The surface covered by this nanobody was largely helical, with exposed leucine, methionine and valine side chains flanked by aspartates and lysines. It belonged to an LTXXQ motif family protein from Flavobacterium, of which the sequence shown may be one domain.

Target sequence: MKKLIAVVTLVLAFSVSAQAQDKKSNFNDAAQKDVAALIEKVTIDQTLKQDMYTLMVSKHEMLAAAKSPADKQKVSDMIEHKILSGVSKEQRKVLTDNPALLKQLSH

Starting nanobody: EVQLVESGGGLVQPGRSLTLSCAASGFTVSNGDLGWYRQAPGKQRELVAAIFDDVTYYADSVKGRFTISRDNAKNSIYLQMNSLRPEDTALYYCAAYRDDSIRLYWGQGTQVTVSS

Predicted complex (target, then binder):
Amino acid sequence: MKKLIAVVTLVLAFSVSAQAQDKKSNFNDAAQKDVAALIEKVTIDQTLKQDMYTLMVSKHEMLAAAKSPADKQKVSDMIEHKILSGVSKEQRKVLTDNPALLKQLSH
Amino acid sequence: EVQLVESGGGLVQPGRSLTLSCAASGFTVSNGDLGWYRQAPGKQRELVAAIFDDVTYYADSVKGRFTISRDNAKNSIYLQMNSLRPEDTALYYCAAYRDDSIRLYWGQGTQVTVSS
């Protein structure tokens, strides 16, 4: 009971509305897929998982609003830099050894 | 100890303007990625405007009315809000990423209320 209530509260507070699946819910769904792909290849703790999810939501929002291909590339470059700077040396090596994954996370 | 302190909120009439300020300490805004978020009662927090490098982002609902800017000398960012509408009523938060982290830091928020 207590754990189930906390999980439901966290999901609702986190940004997904079961009642309104609009443009913003698409960004949340895409971010969840990005994090799922990450954890299949890279071991991360819950703090990093949460920070990565937040970054992925912001990435999708900024890419959708970017005015030009050049601005999209700047967003992707910024996101890639943050990912590689924000993870451990071991995690970074897995990402650099898996360029398709890194491209998915940054684009 | 990263701190973000928002100011400039208040009660204003529709069609008026307001400037929000966010003073940063514990890091330098010139190289940081910063943004303004808002949360209306009963709604999810949403990204309103962001600035990173020389690129800016605006949510569709505020394009043409809001302008984000950075003042490196004061280590601050601003949100100029013009042509305010009742729908802009929300708690506005400044948020930032440091250069060396993916951790997003939040201010405590400043209330903006647009009402007749």

All structures and changes in binding were computed, and none was checked by experiment. Residues are numbered sequentially along each chain, not by an antibody scheme.

The starting binder met the target through its three variable loops (CDR1, CDR2 and CDR3) and part of its framework. Each design was built on, and compared with, the best so far, called the incumbent.

## Design 1

Asp54Trp + Ile102Arg changed two loops. Binder Asp54, in CDR2, had formed a salt bridge with target Lys74, while Ile102, in CDR3, had rested against target Asp51, Met52, Leu55 and Lys82. The pair was predicted to diminish binding greatly and was dropped. No reliable bound arrangement emerged. Losing a charge pair and pushing arginine into a partly hydrophobic patch could both have contributed.

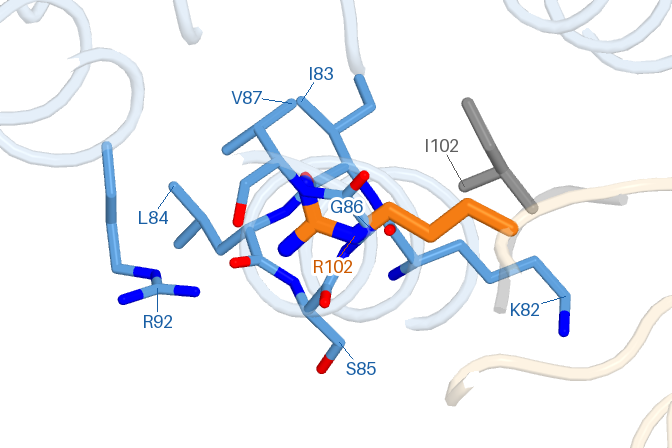
Ile102Arg overlaid on the incumbent's pose, with the old side chain gray, the new one orange and target residues, including Lys82, Ile83 and Gly86, blue. In every panel, a dashed line is a polar contact in that particular model; the discussion ignores those that don't recur across predictions.

## Design 2

Val55Asp + Ile102His replaced the same isoleucine along with a CDR2 valine that had touched target Asp71 and Lys74. The modelled interaction got much weaker, so the incumbent stayed. The binder could not be placed with confidence. Target Asp71 may have repelled the new aspartate, and polar histidine may have suited target Met52 and Leu55 poorly.

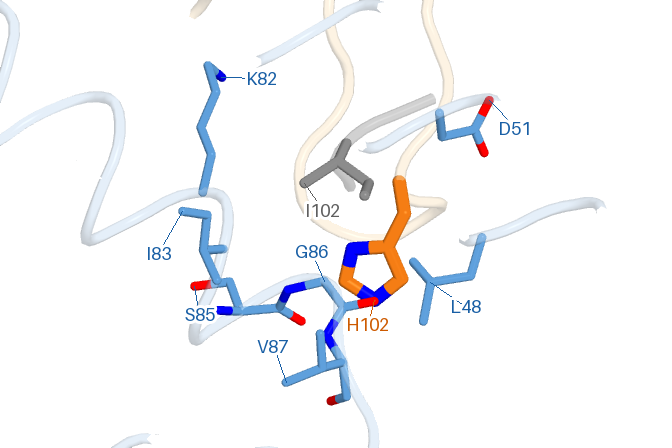
Ile102His overlaid on the incumbent's pose, near target Leu48, Asp51 and Lys82.

## Design 3

Tyr57Asn + Ile102Trp enlarged binder residue 102 and shrank a CDR2 residue that had lain against target Met62 and Ala65. This design was predicted to bind far worse and was set aside. Its placement was uncertain, but asparagine plausibly offered too little hydrophobic surface, and tryptophan too much bulk.

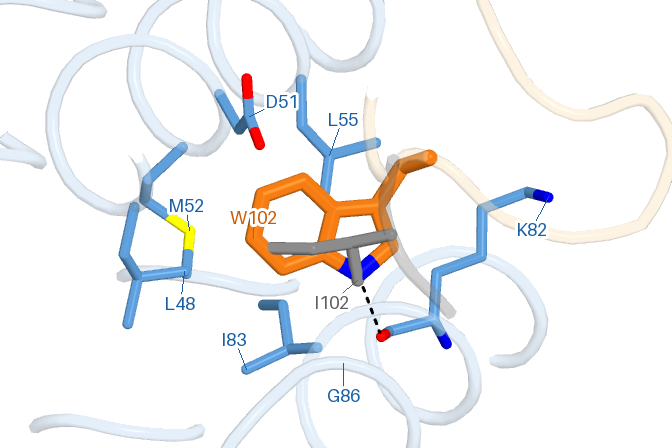
Ile102Trp among target Met52, Leu55, Lys82 and Ile83.

## Design 4

Asp33Thr + Ile102Val trimmed the isoleucine and replaced a CDR1 aspartate that had touched target Met78 and paired with target Lys82. Predicted binding was essentially unchanged, and the incumbent remained. In a shifted pose, binder Thr33 only grazed those partners, while Val102 kept target Met52, Leu55 and Lys82. Valine probably preserved enough packing, and a new hydrogen bond from binder Asp99 to target His81 may have offset the lost salt bridge.

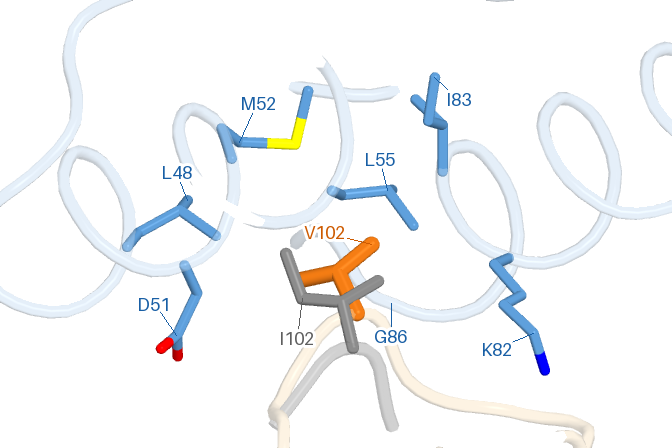
Ile102Val beside target Asp51, Met52, Leu55 and Lys82.

## Design 5

Tyr58Leu + Ile102Asp altered a CDR2 tyrosine that had only brushed target Ala65, together with the isoleucine beside target Asp51 and Leu55. The predicted effect was strongly negative, and neither substitution was kept. With no dependable complex to inspect, one plausible cause was a carboxylate placed among hydrophobic groups and near another negative charge.

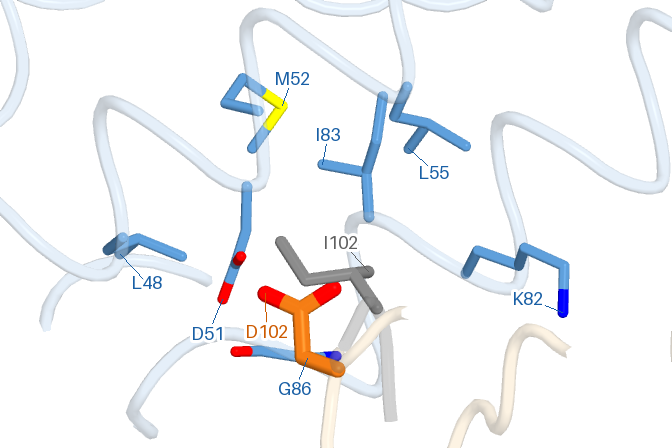
Ile102Asp overlaid on the incumbent's pose, near target Asp51, Met52 and Leu55.

## Design 6

Tyr57Lys + Tyr58Glu put charges in place of neighbouring binder tyrosines, the first having covered target Met62 and Ala65 and the second having skimmed that alanine. Modelled binding became far weaker, leaving the incumbent in place. No well-defined pose was found. Charged side chains were probably a poor match for this nonpolar patch.

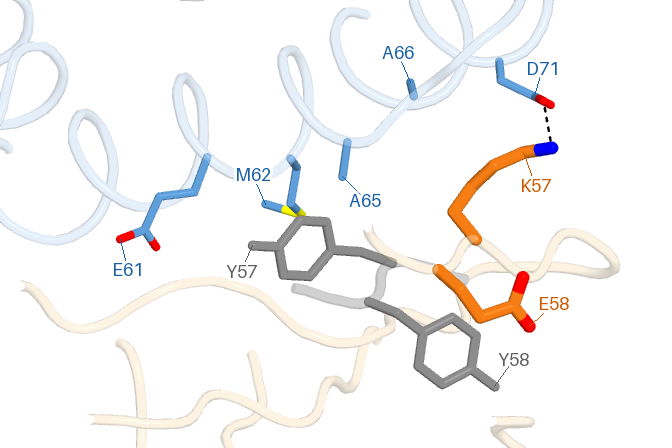
Tyr57Lys + Tyr58Glu near target Glu61, Met62 and Ala65.

## Design 7

Ala50Arg + Tyr57Phe lay within CDR2. Binder Ala50 had made no consistent contact, whereas Tyr57 had met target Met62 and Ala65. The pair was predicted to boost binding greatly, and this design became the incumbent.

The pose shifted. Binder Arg50 reached target Met62 and hydrogen-bonded to target Ser58, which lost its bond to binder Tyr37. Binder Phe57 added target Ala66 and Val75 to the tyrosine's contacts, and framework Gln44 met target Lys24. Filling unused space and removing a hydroxyl from a nonpolar patch may both have helped, but their effects could not be separated.

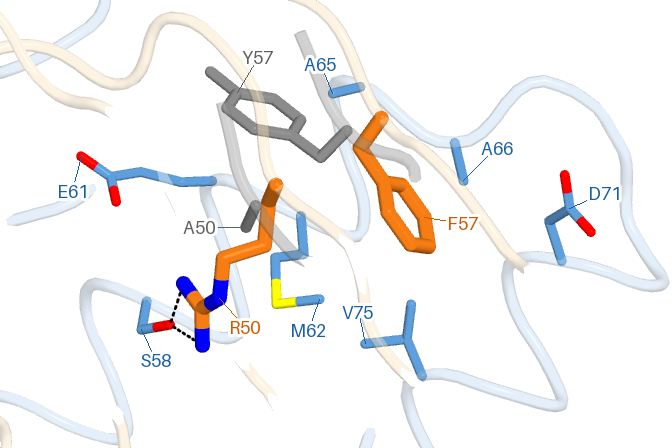
Ala50Arg + Tyr57Phe with target Ser58, Met62, Ala65, Ala66 and Val75.

## Design 8

Tyr97Ile + Arg103Lys changed CDR3, where Tyr97 had leaned on target Leu55 and Lys82, and Arg103 had formed a salt bridge with target Asp51. The design was predicted to bind much worse and was discarded. Binder Ile97 kept only target Lys82, binder Lys103 scarcely reached its partner, and contacts made by binder Gln44 and Phe52 were also lost. Lysine preserved the charge but perhaps lacked arginine's reach and hydrogen-bonding geometry.

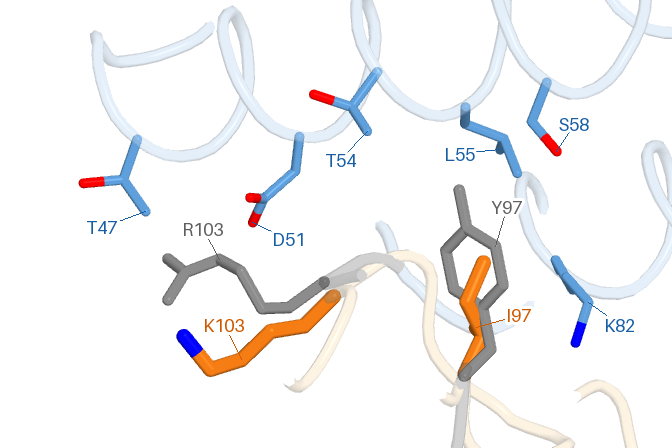
Tyr97Ile + Arg103Lys facing target Asp51, Leu55 and Lys82.

## Design 9

Val55Asn + Leu104Thr made two binder residues polar. The valine had contacted target Asp71 and Lys74, and the CDR3 leucine target Thr54. The predicted effect was negative, so the incumbent held. Binder Asn55 hydrogen-bonded to target Lys74 and the framework gained hydrogen bonds, but binder Thr104 nearly lost contact and Arg103 lost its salt bridge. New hydrogen bonds, which compete with water, apparently did not repay those losses.

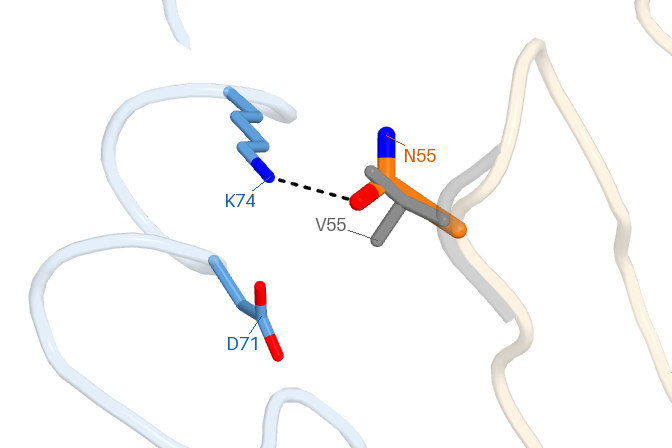
Val55Asn next to target Asp71 and Lys74.

## Design 10

Phe57Leu alone replaced the binder ring that had spanned target Met62, Ala65, Ala66 and Val75. The modelled interaction got stronger, and the substitution was carried forward. Leucine retained all but target Val75. Elsewhere, binder Asp60 gained a salt bridge with target Lys67, while binder Val55 left target Asp71. The smaller, still hydrophobic side chain may have let CDR2 settle more comfortably.

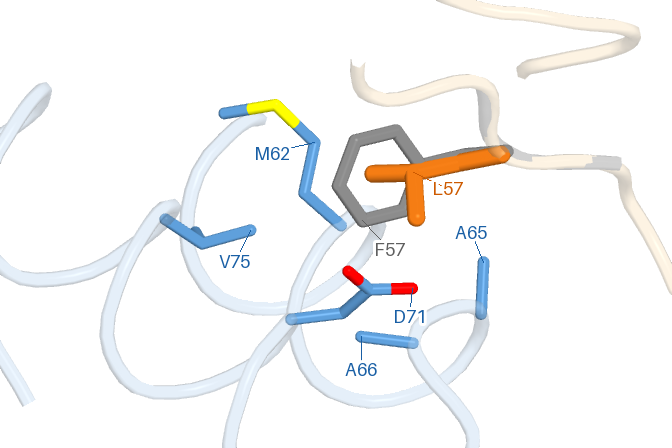
Phe57Leu with target Met62, Ala65, Ala66 and Val75.

## Design 11

Ser101Gly removed a CDR3 side chain that had no lasting contact with the target. The predicted effect was neutral, and serine stayed. Glycine found no partner either, and binder Ile102 slipped off target Met52. The serine side chain seemed to contribute little.

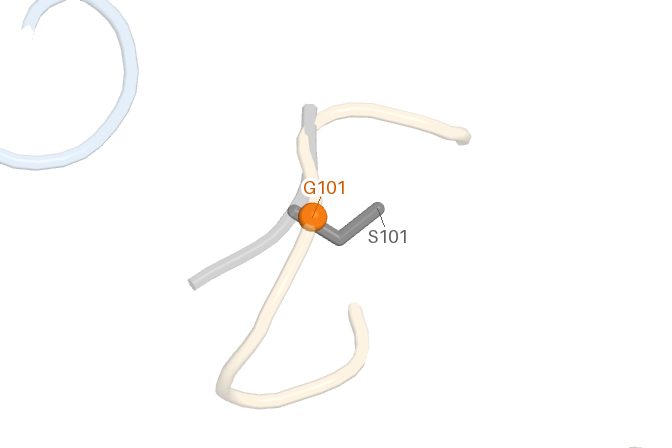
Ser101Gly, with no target residue near enough to draw.

## Design 12

Asp99Arg + Ser101Gly combined that glycine with a charge reversal in CDR3, at positions that had not steadily engaged the target. The design was predicted to bind about equally well and was not adopted. Backbone hydrogen bonds linked binder Arg99 to target His81, Gly101 to target Ser85 and Arg98 to target Lys82, while binder Ile102 traded target Lys82 for Gly86. The loop had apparently found a different but comparable fit.

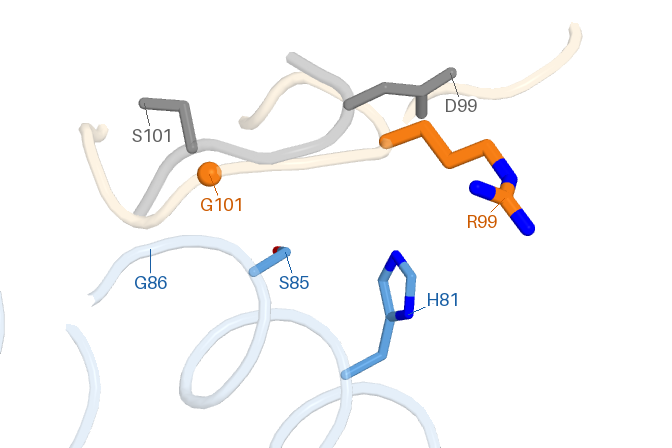
Asp99Arg + Ser101Gly near target His81, Ser85 and Gly86.

## Design 13

Val55Asp + Tyr97Ile replaced the binder valine resting on target Lys74 and the tyrosine spanning target Leu55 and Lys82. Together they were predicted to diminish binding, and both were dropped. Binder Asp55 gained a salt bridge with target Lys74, but Ile97 again missed target Leu55. The cost of stripping water from aspartate, the lost packing, or both may have outweighed the new charge pair.

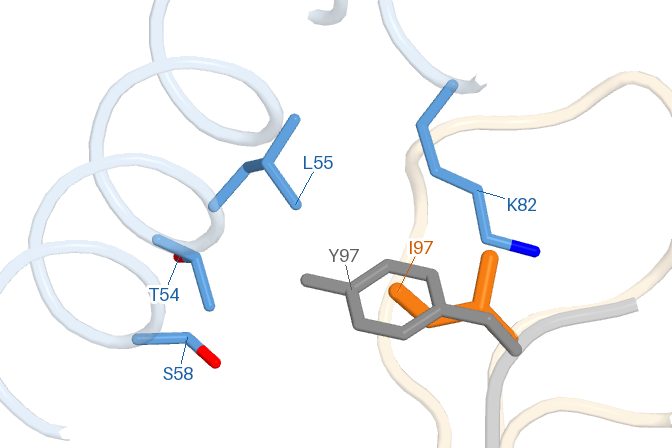
Tyr97Ile among target Thr54, Leu55, Ser58 and Lys82.

## Design 14

Asp100Thr + Ile102Leu fell in CDR3. The aspartate had lightly touched target Ser85, and the isoleucine had sat among target Leu48, Asp51, Met52, Leu55 and Lys82. Modelled binding held about level, so the incumbent was retained. Binder Thr100 had no stable partner, and Leu102 touched target Lys82 and Gly86. The contacts did not explain why losing so much packing cost so little.

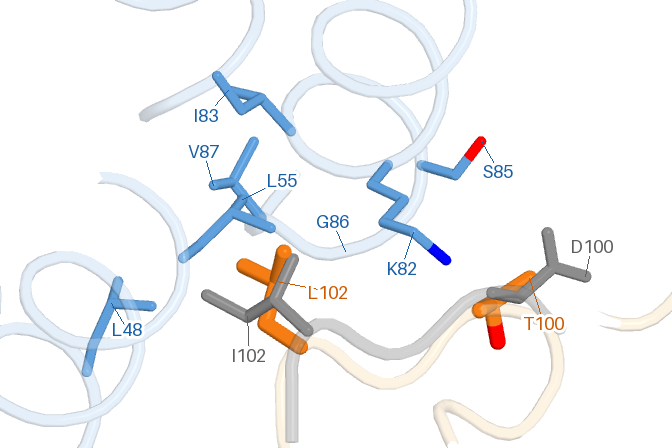
Asp100Thr + Ile102Leu near target Leu55, Lys82, Ser85 and Gly86.

## Design 15

Asp33Thr + Leu57Phe changed the binder aspartate that had engaged target Met78 and Lys82, and the leucine covering target Met62, Ala65 and Ala66. The design was predicted to bind worse and was not kept. Binder Thr33 made only glancing contacts, and Phe57 now met target Phe27, Glu61 and Ala65. Salt bridges disappeared at binder positions 33 and 60, although others formed at 50 and 53. Since Asp33Thr had been tolerated in design 4, undoing design 10 probably accounted for at least part of the decline.

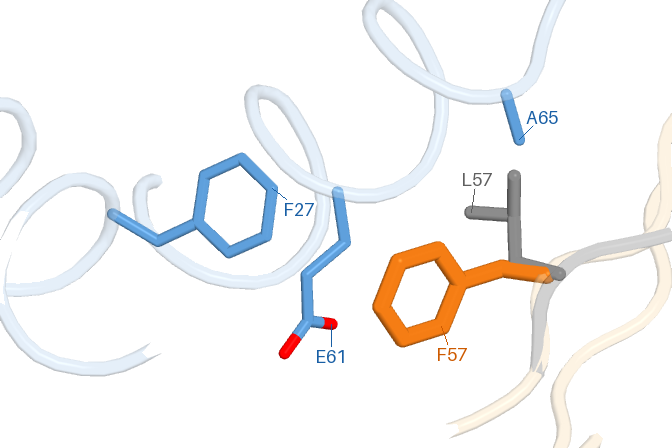
Leu57Phe near target Phe27, Glu61 and Ala65, with the old binder overlaid on the new pose.

## Design 16

Arg50Phe + Tyr97Val replaced the binder arginine that had hydrogen-bonded to target Ser58 and touched Met62, and the tyrosine lying against target Leu55 and Lys82. The predicted effect was positive, making this the incumbent.

Binder Phe50 stayed against target Met62, and binder Tyr37 regained its bond to target Ser58. Binder Val97 still touched target Lys82, and both it and Arg98 made backbone hydrogen bonds with that lysine. Binder Ile102 exchanged target Lys82 for Ile83, and Leu104 left target Thr54. An aromatic ring may have suited the methionine, and valine may have let the CDR3 backbone approach, but neither substitution was tested alone.

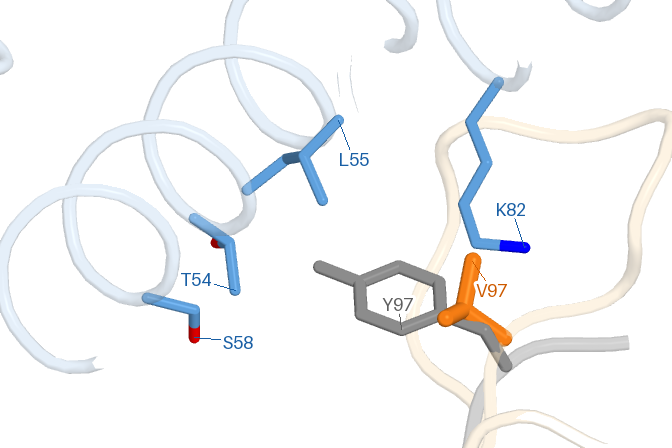
Tyr97Val with target Thr54, Leu55, Ser58 and Lys82.

## The resulting nanobody

Design 16 was the best overall. It differed from the start by Ala50Phe + Tyr57Leu + Tyr97Val and was predicted to bind far better, with a confidently modelled interface.

Final sequence: EVQLVESGGGLVQPGRSLTLSCAASGFTVSNGDLGWYRQAPGKQRELVAFIFDDVTLYADSVKGRFTISRDNAKNSIYLQMNSLRPEDTALYYCAAVRDDSIRLYWGQGTQVTVSS

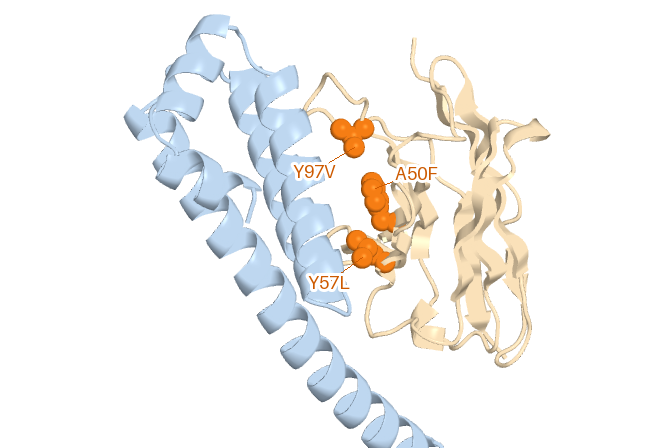
The whole final complex, with the target pale blue, the binder pale orange and side chains that differ from the start as orange spheres.

## What the target wanted

The predictions favored hydrophobic CDR2 side chains: binder Phe50 on target Met62, Leu57 on target Met62, Ala65 and Ala66, and the unvaried Phe52 on target Lys74, Val75 and Met78. Leucine over phenylalanine at 57 was the only gain traced to a single substitution. In CDR3 they favored a medium-sized aliphatic residue at 102, where isoleucine covered target Leu48, Met52, Leu55 and Ile83. Valine at 97 did well alongside Phe50, although both designs with isoleucine there fell behind.

Around this packing, the favored design kept salt bridges from binder Asp33 and Asp99 to target Lys82, Asp54 to target Lys74, and Arg103 to target Asp51, plus framework hydrogen bonds such as Tyr37 to target Ser58.

The predictions disfavored designs with charged or aromatic residues at binder position 102, asparagine or charged residues at 55 or 57, or a lost Arg103 salt bridge. Each of those cautions rested on paired substitutions, so the blame could not be fixed on any one position.